# Shaping a minibinder against ParE

The starting design is a helical minibinder of 92 residues, set against a mostly helical patch of the plasmid stabilization system protein ParE from Capnocytophaga. All structures and binding effects here come from evaluating computer models, not from measurement.

Target: MGKKVKVTWSAVAKIQYYDTLIFWNEHNQSNEYSKKIRAKIKEASSKLSSFPKIGKERPEDREVRQIIVLSHFSLFYRIYEINEDLTEIVIVTFWDNRNDPNKLKF

Starting design: MSKEEELRKEFYEELEKIAELAGSDPDIARFLSSVGLTFEVIDEEELLDFLRYVSFKYVEKLAKNKKAYKFYIRFYNYFEKRIEEIEEEEEE

Predicted starting complex, target first:
């Protein structure tokens, strides 16, 4: 009776993620930090597959959960129960917590 | 030689051609260098998504340099076909 968990990224979250990798590679003229970012995101994604509810619920929308990565980045995600055999986790926003919080959208 | 290694090599070769066409624009040159560095970080599964992202951002940066944009479109169409070929072979 194992339930399959699928982790998917929204188009907005993908753009935010690649923007971040590009920014740090351009800023540093090296991919050492972006490799670290990606490694931590892979770890977080794996953790979500095993423990979908590990992220903290957001007070403004309790269906959205948050995991912090490398102290400064957040993955915001929603959990969808597709059927008895499949749960889908959708990462809706990848965010640098130092950005203007008024621009944060789910 | 793996298909991923071959695809990455083809991608770097085409990036160099794009950079030559855009070489007088320092903002475009810096962006393309960062694209190359980022490509080293991502997986084969991310290749098509990353190429689509680059195409989206490249259009915004290339509005002033239509020669580089035209060449990039040819490059993008080539890699989309290559990725489709790889995906079809893996469905067996």
């Amino acid at each position: 009776m194992g339930k399959k968990v699928k982790v998917t990224w929204s188009a907005v979250a993908k753009i935010q993620y690649y923007d971040t990798l590009i920014f740090w590679n351009e800023h540093n003229q090296s991919n050492e930090y972006s490799k670290k970012i990606r490694a931590k995101i892979k770890e977080a994604s794996s953790k979500l597959s095993s423990f979908p509810k590990i992220g903290k619920e957001r007070p403004e929308d309790r269906e959205v959960r948050q995991i912090i990565v490398l102290s400064h980045f957040s993955l915001f995600y929603r959990i969808y129960e597709i059927n008895e055999d499949l749960t889908e986790i959708v990462i809706v926003t990848f965010w640098d917590n130092r950005n203007d919080p008024n621009k944060l959208k789910f | 030689m793996s298909k991923e290694e071959e695809l990455r090599k083809e991608f770097y070769e085409e990036l160099e051609k794009i950079a030559e066409l855009a070489g007088s624009d320092p903002d475009i040159a810096r962006f393309l260098s960062s694209v190359g560095l980022t490509f080293e970080v991502i997986d084969e599964e991310e290749l098509l998504d990353f190429l689509r992202y680059v195409s989206f951002k490249y259009v915004e940066k290339l509005a002033k340099n239509k020669k580089a944009y035209k060449f990039y479109i040819r490059f993008y169409n080539y890699f989309e076909k290559r990725i489709e070929e790889i995906e079809e072979e893996e469905e067996e």

The binder's second helix lies along target residues L21 to R38. Its third helix sets F50 and Y53 against target Y18 and I22, while binder D43, E46, D49 and K57 form salt bridges around them. Each step mutates the best design so far, called the parent. Mutated residues always belong to the binder.

## E40N and Y53F

What happens when E40, hydrogen-bonded to target N31, becomes asparagine, and Y53, which lies against target I15, Y18 and I22 and hydrogen-bonds to D19, becomes phenylalanine?

The modelled interaction gets weaker. F53 keeps the ring's packing but has no hydroxyl for target D19, and the shorter N40 only grazes target N31 and K35. Either lost hydrogen bond could be responsible.

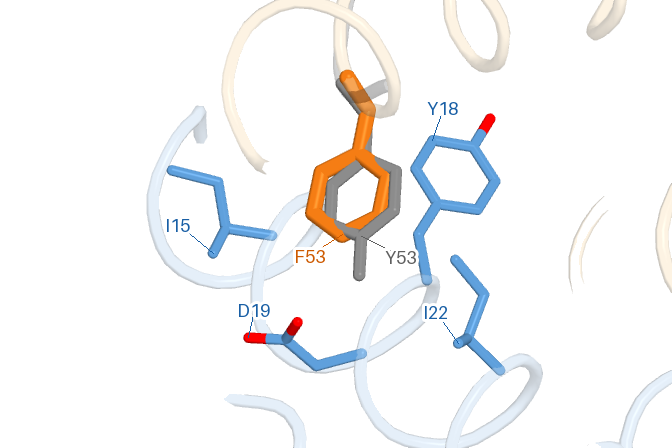
Y53F beside target I15, Y18, D19 and I22, with the old side chain gray, the new one orange and target residues blue. Throughout, dashed lines are the polar contacts of just the one model drawn; only those that persist from model to model count as bonds in the text.

## D49E and F50M

D49 forms a salt bridge with target K14 and touches Y18, while F50 rests on target Y18 and I22. How do glutamate and methionine compare?

They are predicted to impair binding. E49 keeps the bridge and adds a hydrogen bond to target Y18, but M50 hardly reaches Y18 and leaves I22. A flexible chain probably covers this hydrophobic patch less well than a ring.

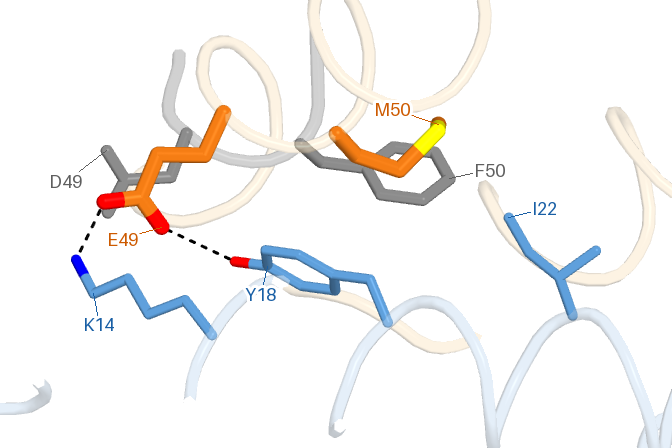
D49E and F50M with target K14, Y18 and I22.

## L37F and E46T

L37 nestles among target N25, Q29, S30 and N31, and E46 pairs with target R38. What do phenylalanine and threonine do here?

Predicted binding is greatly impaired. The model cannot place this binder reliably, so there are no new contacts to interpret. Crowding at 37 and the missing charge at 46 are both only possibilities.

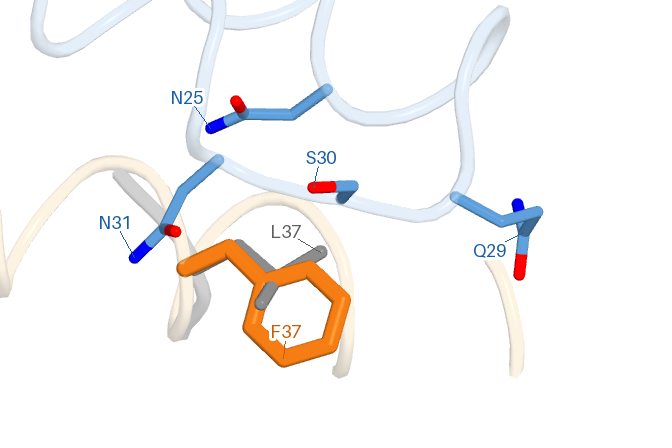
L37F with target N25, Q29, S30 and N31.

## F31Y and L37H

What if F31, which touches target I22, gains a hydroxyl, and histidine takes L37's place beside target N25 and Q29 to N31?

The modelled interaction weakens. Y31 leaves target I22 and just brushes E26, while H37 retains target N25 and Q29 but loses S30 and N31. The more polar rings seem to fit less closely.

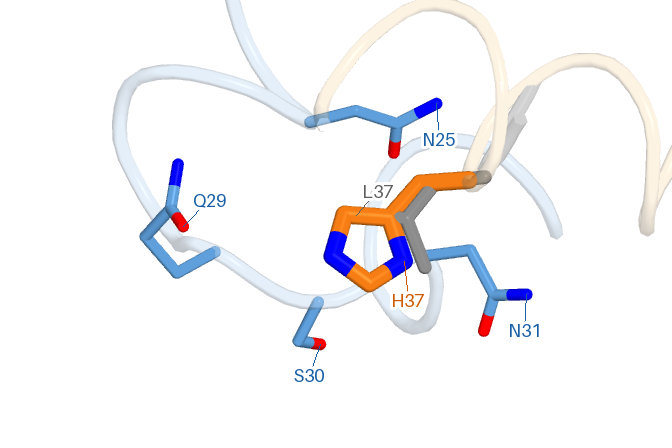
L37H with target N25, Q29, S30 and N31.

## I42L and E46D

I42, in the loop between the contacting helices, only skims target Y18 and R38, and E46 bridges to that arginine. How do leucine and aspartate fare?

The modelled interaction gets stronger, and this design becomes the parent. L42 settles against target Y18, and D46 exchanges the salt bridge for packing and a hydrogen bond with the same tyrosine. Closer coverage of Y18 may explain the gain, though neither mutation is tested alone.

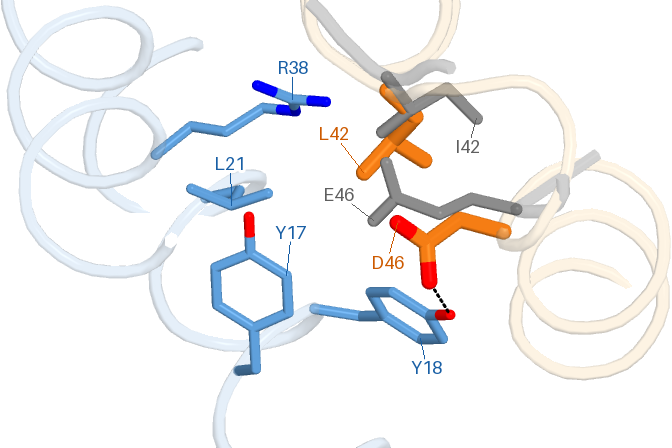
E46D and I42L with target Y17, Y18, L21 and R38.

## E40R and E45D

What follows from reversing the charge of E40, the partner of target N31, and shortening E45, which has no lasting target contact?

The pair is predicted to impair binding. R40 scarcely meets target N31, and D45 makes no steady contact. The lost hydrogen bond may matter, as may placing a positive charge near target K35.

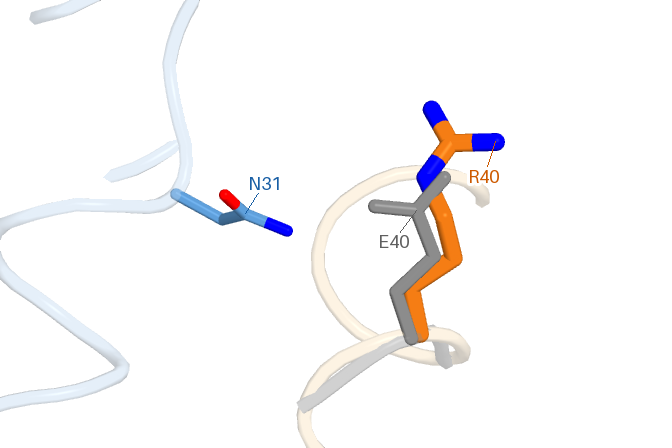
E40R with target N31.

## V41F and E45I

V41 sits among target N31, S34, K35 and R38, while E45 stays off the target. What is the effect of phenylalanine at 41 and isoleucine at 45?

The modelled interaction becomes much weaker. F41 keeps those neighbours and also reaches target L21, and I45 remains unengaged. However, binder R30 loses target E26 and Q29, hinting that the bulky ring displaces the helix.

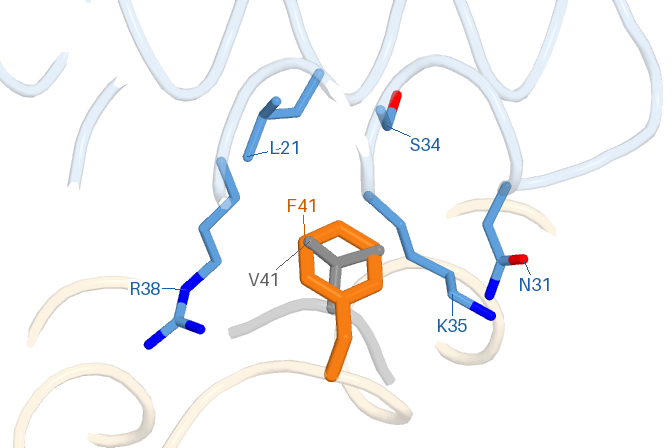
V41F with target L21, N31, S34, K35 and R38.

## L37I and F50Y

How does the design respond when L37, against target N25 and Q29 to N31, becomes isoleucine, and F50, on target Y18 and I22, becomes tyrosine?

Predicted binding falls sharply. I37 loses target Q29 and S30, and although Y50 keeps both partners, binder D46 lets go of target Y18. Isoleucine's earlier branching may fit poorly, or the added hydroxyl may disturb the neighbouring aspartate.

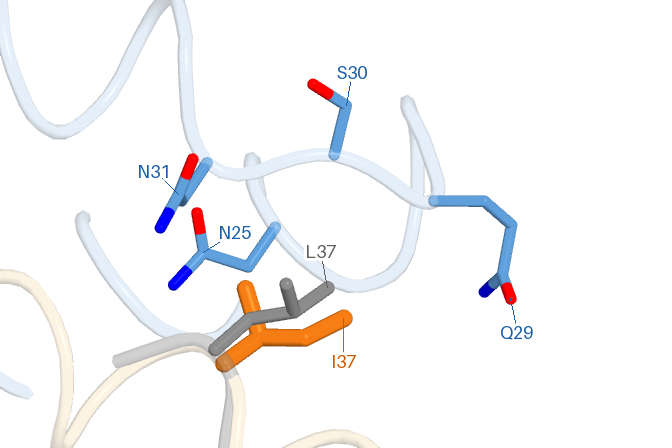
L37I with target N25, Q29, S30 and N31.

## F50Q and Y53L

F50 covers target Y18 and I22, and Y53 spans target I15, Y18 and D19. What happens with glutamine and leucine in their places?

This step is predicted to impair binding severely. Q50 touches only target Y18, and L53 shifts to target K14 and Y18, giving up I15 and the D19 hydrogen bond. Smaller side chains probably leave the hydrophobic patch poorly covered.

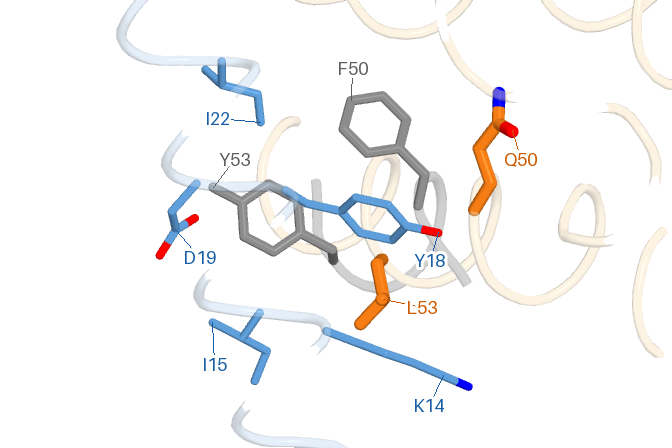
Y53L and F50Q with target K14, I15, Y18, D19 and I22.

## E20A and F71E

Neither E20 in the first helix nor F71 in the fourth holds steady contact with the target. What do alanine and glutamate change?

They are predicted to improve binding and are carried forward into a new parent. Neither new residue engages the target. Binder S34 gains packing and a backbone hydrogen bond with target I22, while binder R30 and D46 lose hydrogen bonds. These shifts do not clearly explain the gain.

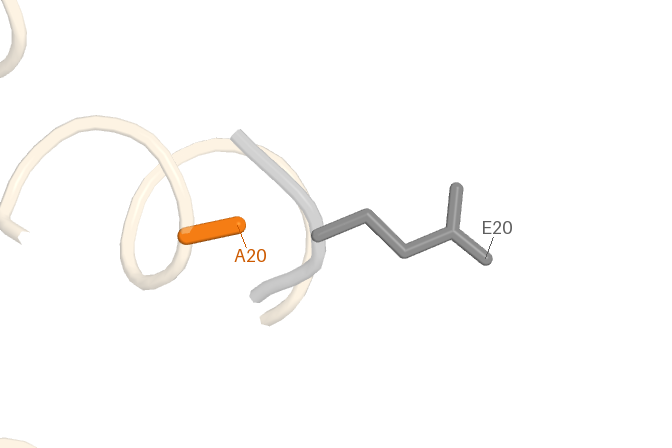
E20A, with the old binder laid onto the new pose and no target residue near enough to draw.

## E14Q and V59G

E14 in the first helix and V59 in the third also lie outside the interface. What comes of making them glutamine and glycine?

The modelled interaction gets far weaker. Both remain out of contact, but binder F31 and S34 lose target I22. Glycine tends to destabilize helices, so an indirect effect on the binder's shape is plausible.

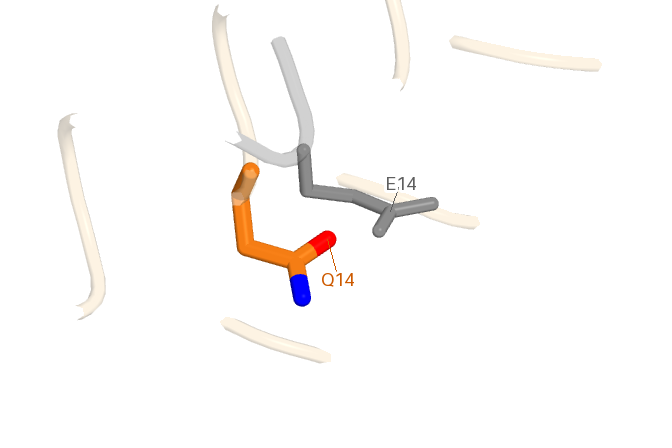
E14Q, with the old binder laid onto the new pose and no target residue close enough to show.

## S34A and V41I

Binder S34 hydrogen-bonds to the backbone of target I22 and E26, and V41 lies against target N31, S34, K35 and R38. How do alanine and isoleucine perform?

Predicted binding is impaired. A34 touches target N25 and E26 but has no hydroxyl for those bonds. I41 reaches target L21, while binder D49 loses its bridge to target K14. The missing polar contacts may outweigh the added packing.

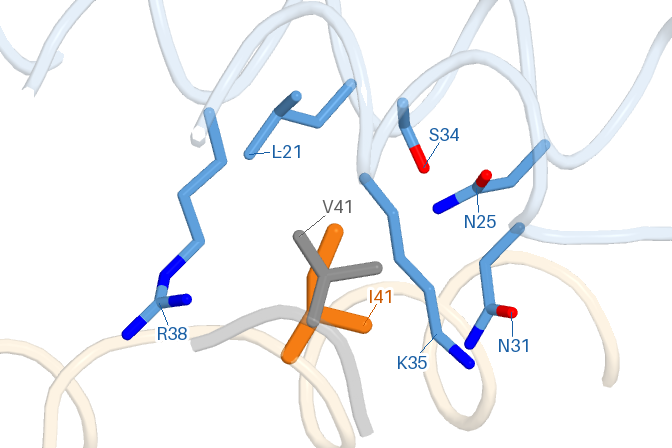
V41I with target L21, N25, N31, S34, K35 and R38.

## R30Y and D49Q

What if R30, resting on target E26, becomes tyrosine, and D49, paired with target K14, becomes glutamine?

The result is a weaker modelled interaction. Y30 moves to target Q29, and Q49 hydrogen-bonds to target Y18 but cannot form a salt bridge. Binder D46 takes over target K14, apparently without making up for the losses, which include binder F31 and S34 leaving target I22.

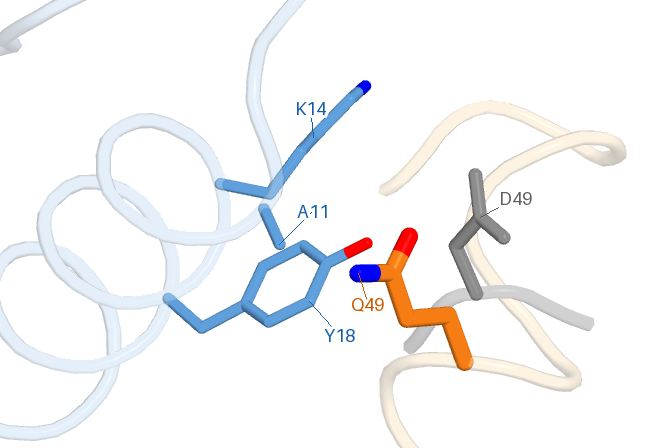
D49Q with target A11, K14 and Y18.

## E40A and D49S

E40 hydrogen-bonds to target N31, and D49 meets target K14 and Y18. What is the effect of trimming them to alanine and serine?

The modelled interaction weakens greatly. A40 is barely within reach of target N31, and S49 offers only a hydrogen bond to target Y18. Binder D46 again picks up target K14, but removing both acids probably costs attraction to the target's nearby positive charges.

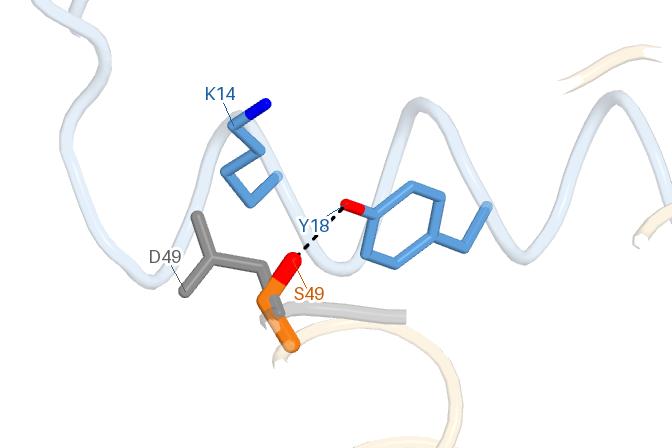
D49S with target K14 and Y18.

## L32A and V41I

L32 has no steady target contact, whereas V41 fits against target N31, S34, K35 and R38. What do alanine at 32 and isoleucine at 41 bring?

They are predicted to impair binding greatly. A32 stays off the target and I41 keeps most of valine's neighbours, but binder F31 and S34 lose target I22. L32 may support the second helix from within the binder.

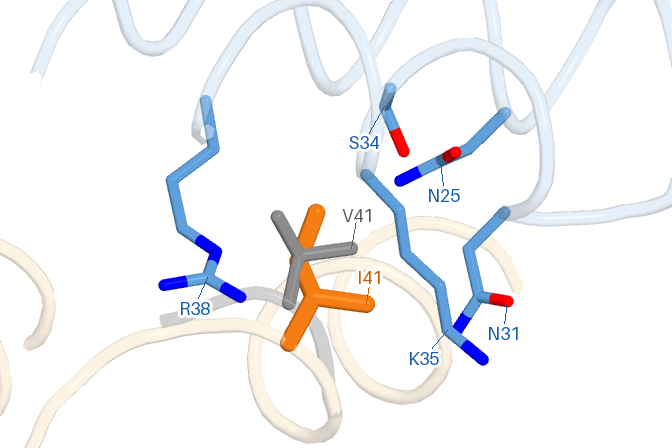
V41I with target N25, N31, S34, K35 and R38.

## S34A and K57R

Binder S34 bonds to the target backbone at I22 and E26, and K57 pairs with target D19. How does alanine at 34 work alongside arginine at 57?

The modelled interaction gets weaker. A34 again lacks the hydrogen bonds, and R57 makes only glancing contact with target D19. With S34A present in two weaker designs, the serine hydroxyl looks useful.

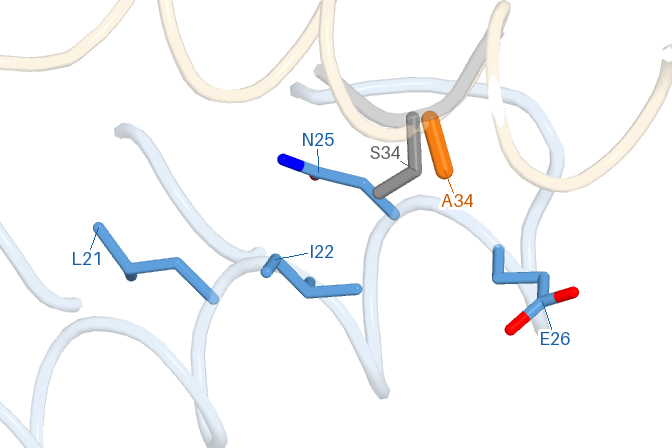
S34A with target L21, I22, N25 and E26.

## E40N and Y53F on the current parent

E40 and Y53 still hydrogen-bond to target N31 and D19, respectively. What do asparagine and phenylalanine do in this background?

Predicted binding drops steeply, further than in the first step. Both bonds disappear again, although F53 keeps its packing. Binder S34 also loses its backbone bond to target I22, which may add to the cost.

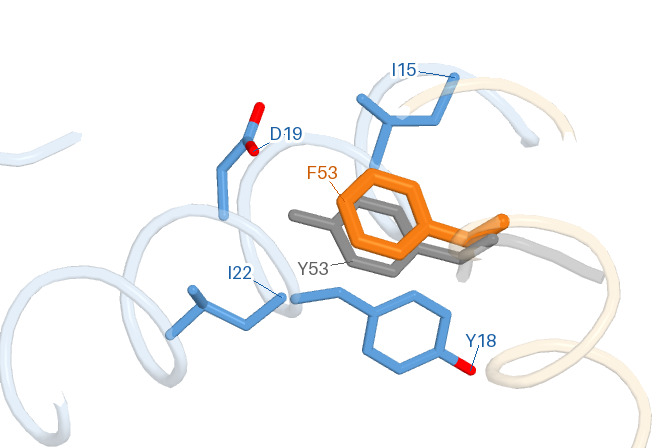
Y53F with target I15, Y18, D19 and I22.

## V41I and K57R

What happens when V41, among target N31, S34, K35 and R38, becomes isoleucine, and K57, bridged to target D19, becomes arginine?

The modelled interaction is essentially unchanged, and the parent stays. I41 keeps valine's neighbours, and this time R57 holds the salt bridge. Both seem tolerable, which points toward S34A and L32A as the likelier causes of the earlier losses.

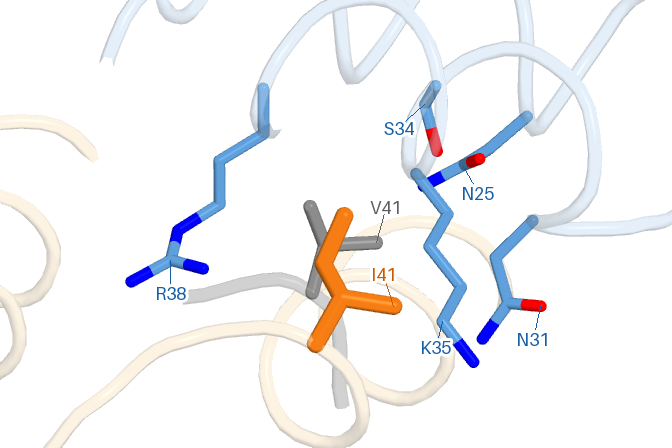
V41I with target N25, N31, S34, K35 and R38.

## The resulting design

The best design carries E20A, I42L, E46D and F71E. It is predicted to bind far better than the start, with a confidently modelled interface.

Final design: MSKEEELRKEFYEELEKIAALAGSDPDIARFLSSVGLTFEVLDEEDLLDFLRYVSFKYVEKLAKNKKAYKEYIRFYNYFEKRIEEIEEEEEE

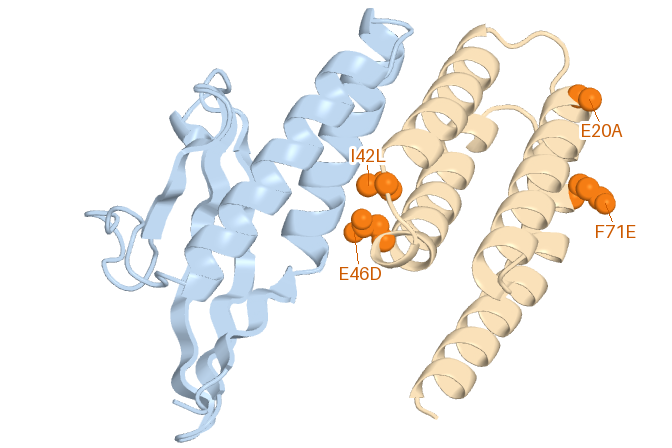
The final complex, with the target pale blue, the binder pale orange and side chains that differ from the start as orange spheres.

## What ParE wants from a binder

Because mutations come in pairs, these preferences are inferences. The predictions favor aromatic binder residues F50 and Y53 over target Y18 and I22, with F31 also on I22 and L42 against Y18 and L21. They favor leucine at binder position 37 and valine or isoleucine at 41.

Around this packing, they favor hydrogen bonds from binder S34 to the target backbone, E40 to target N31 and Y53 to target D19. Charges should be complementary: binder D43, E45 and D46 face target R38, D43 also meets target K42, and D49 pairs with target K14. Lysine or arginine at binder position 57 suits target D19.

The predictions argue against rings or isoleucine at binder position 37, phenylalanine at 41, smaller side chains at 50 and 53, and removing the acids at 40 and 49. They also suggest caution with shrinking L32 or V59, which may support the binder's shape without touching the target.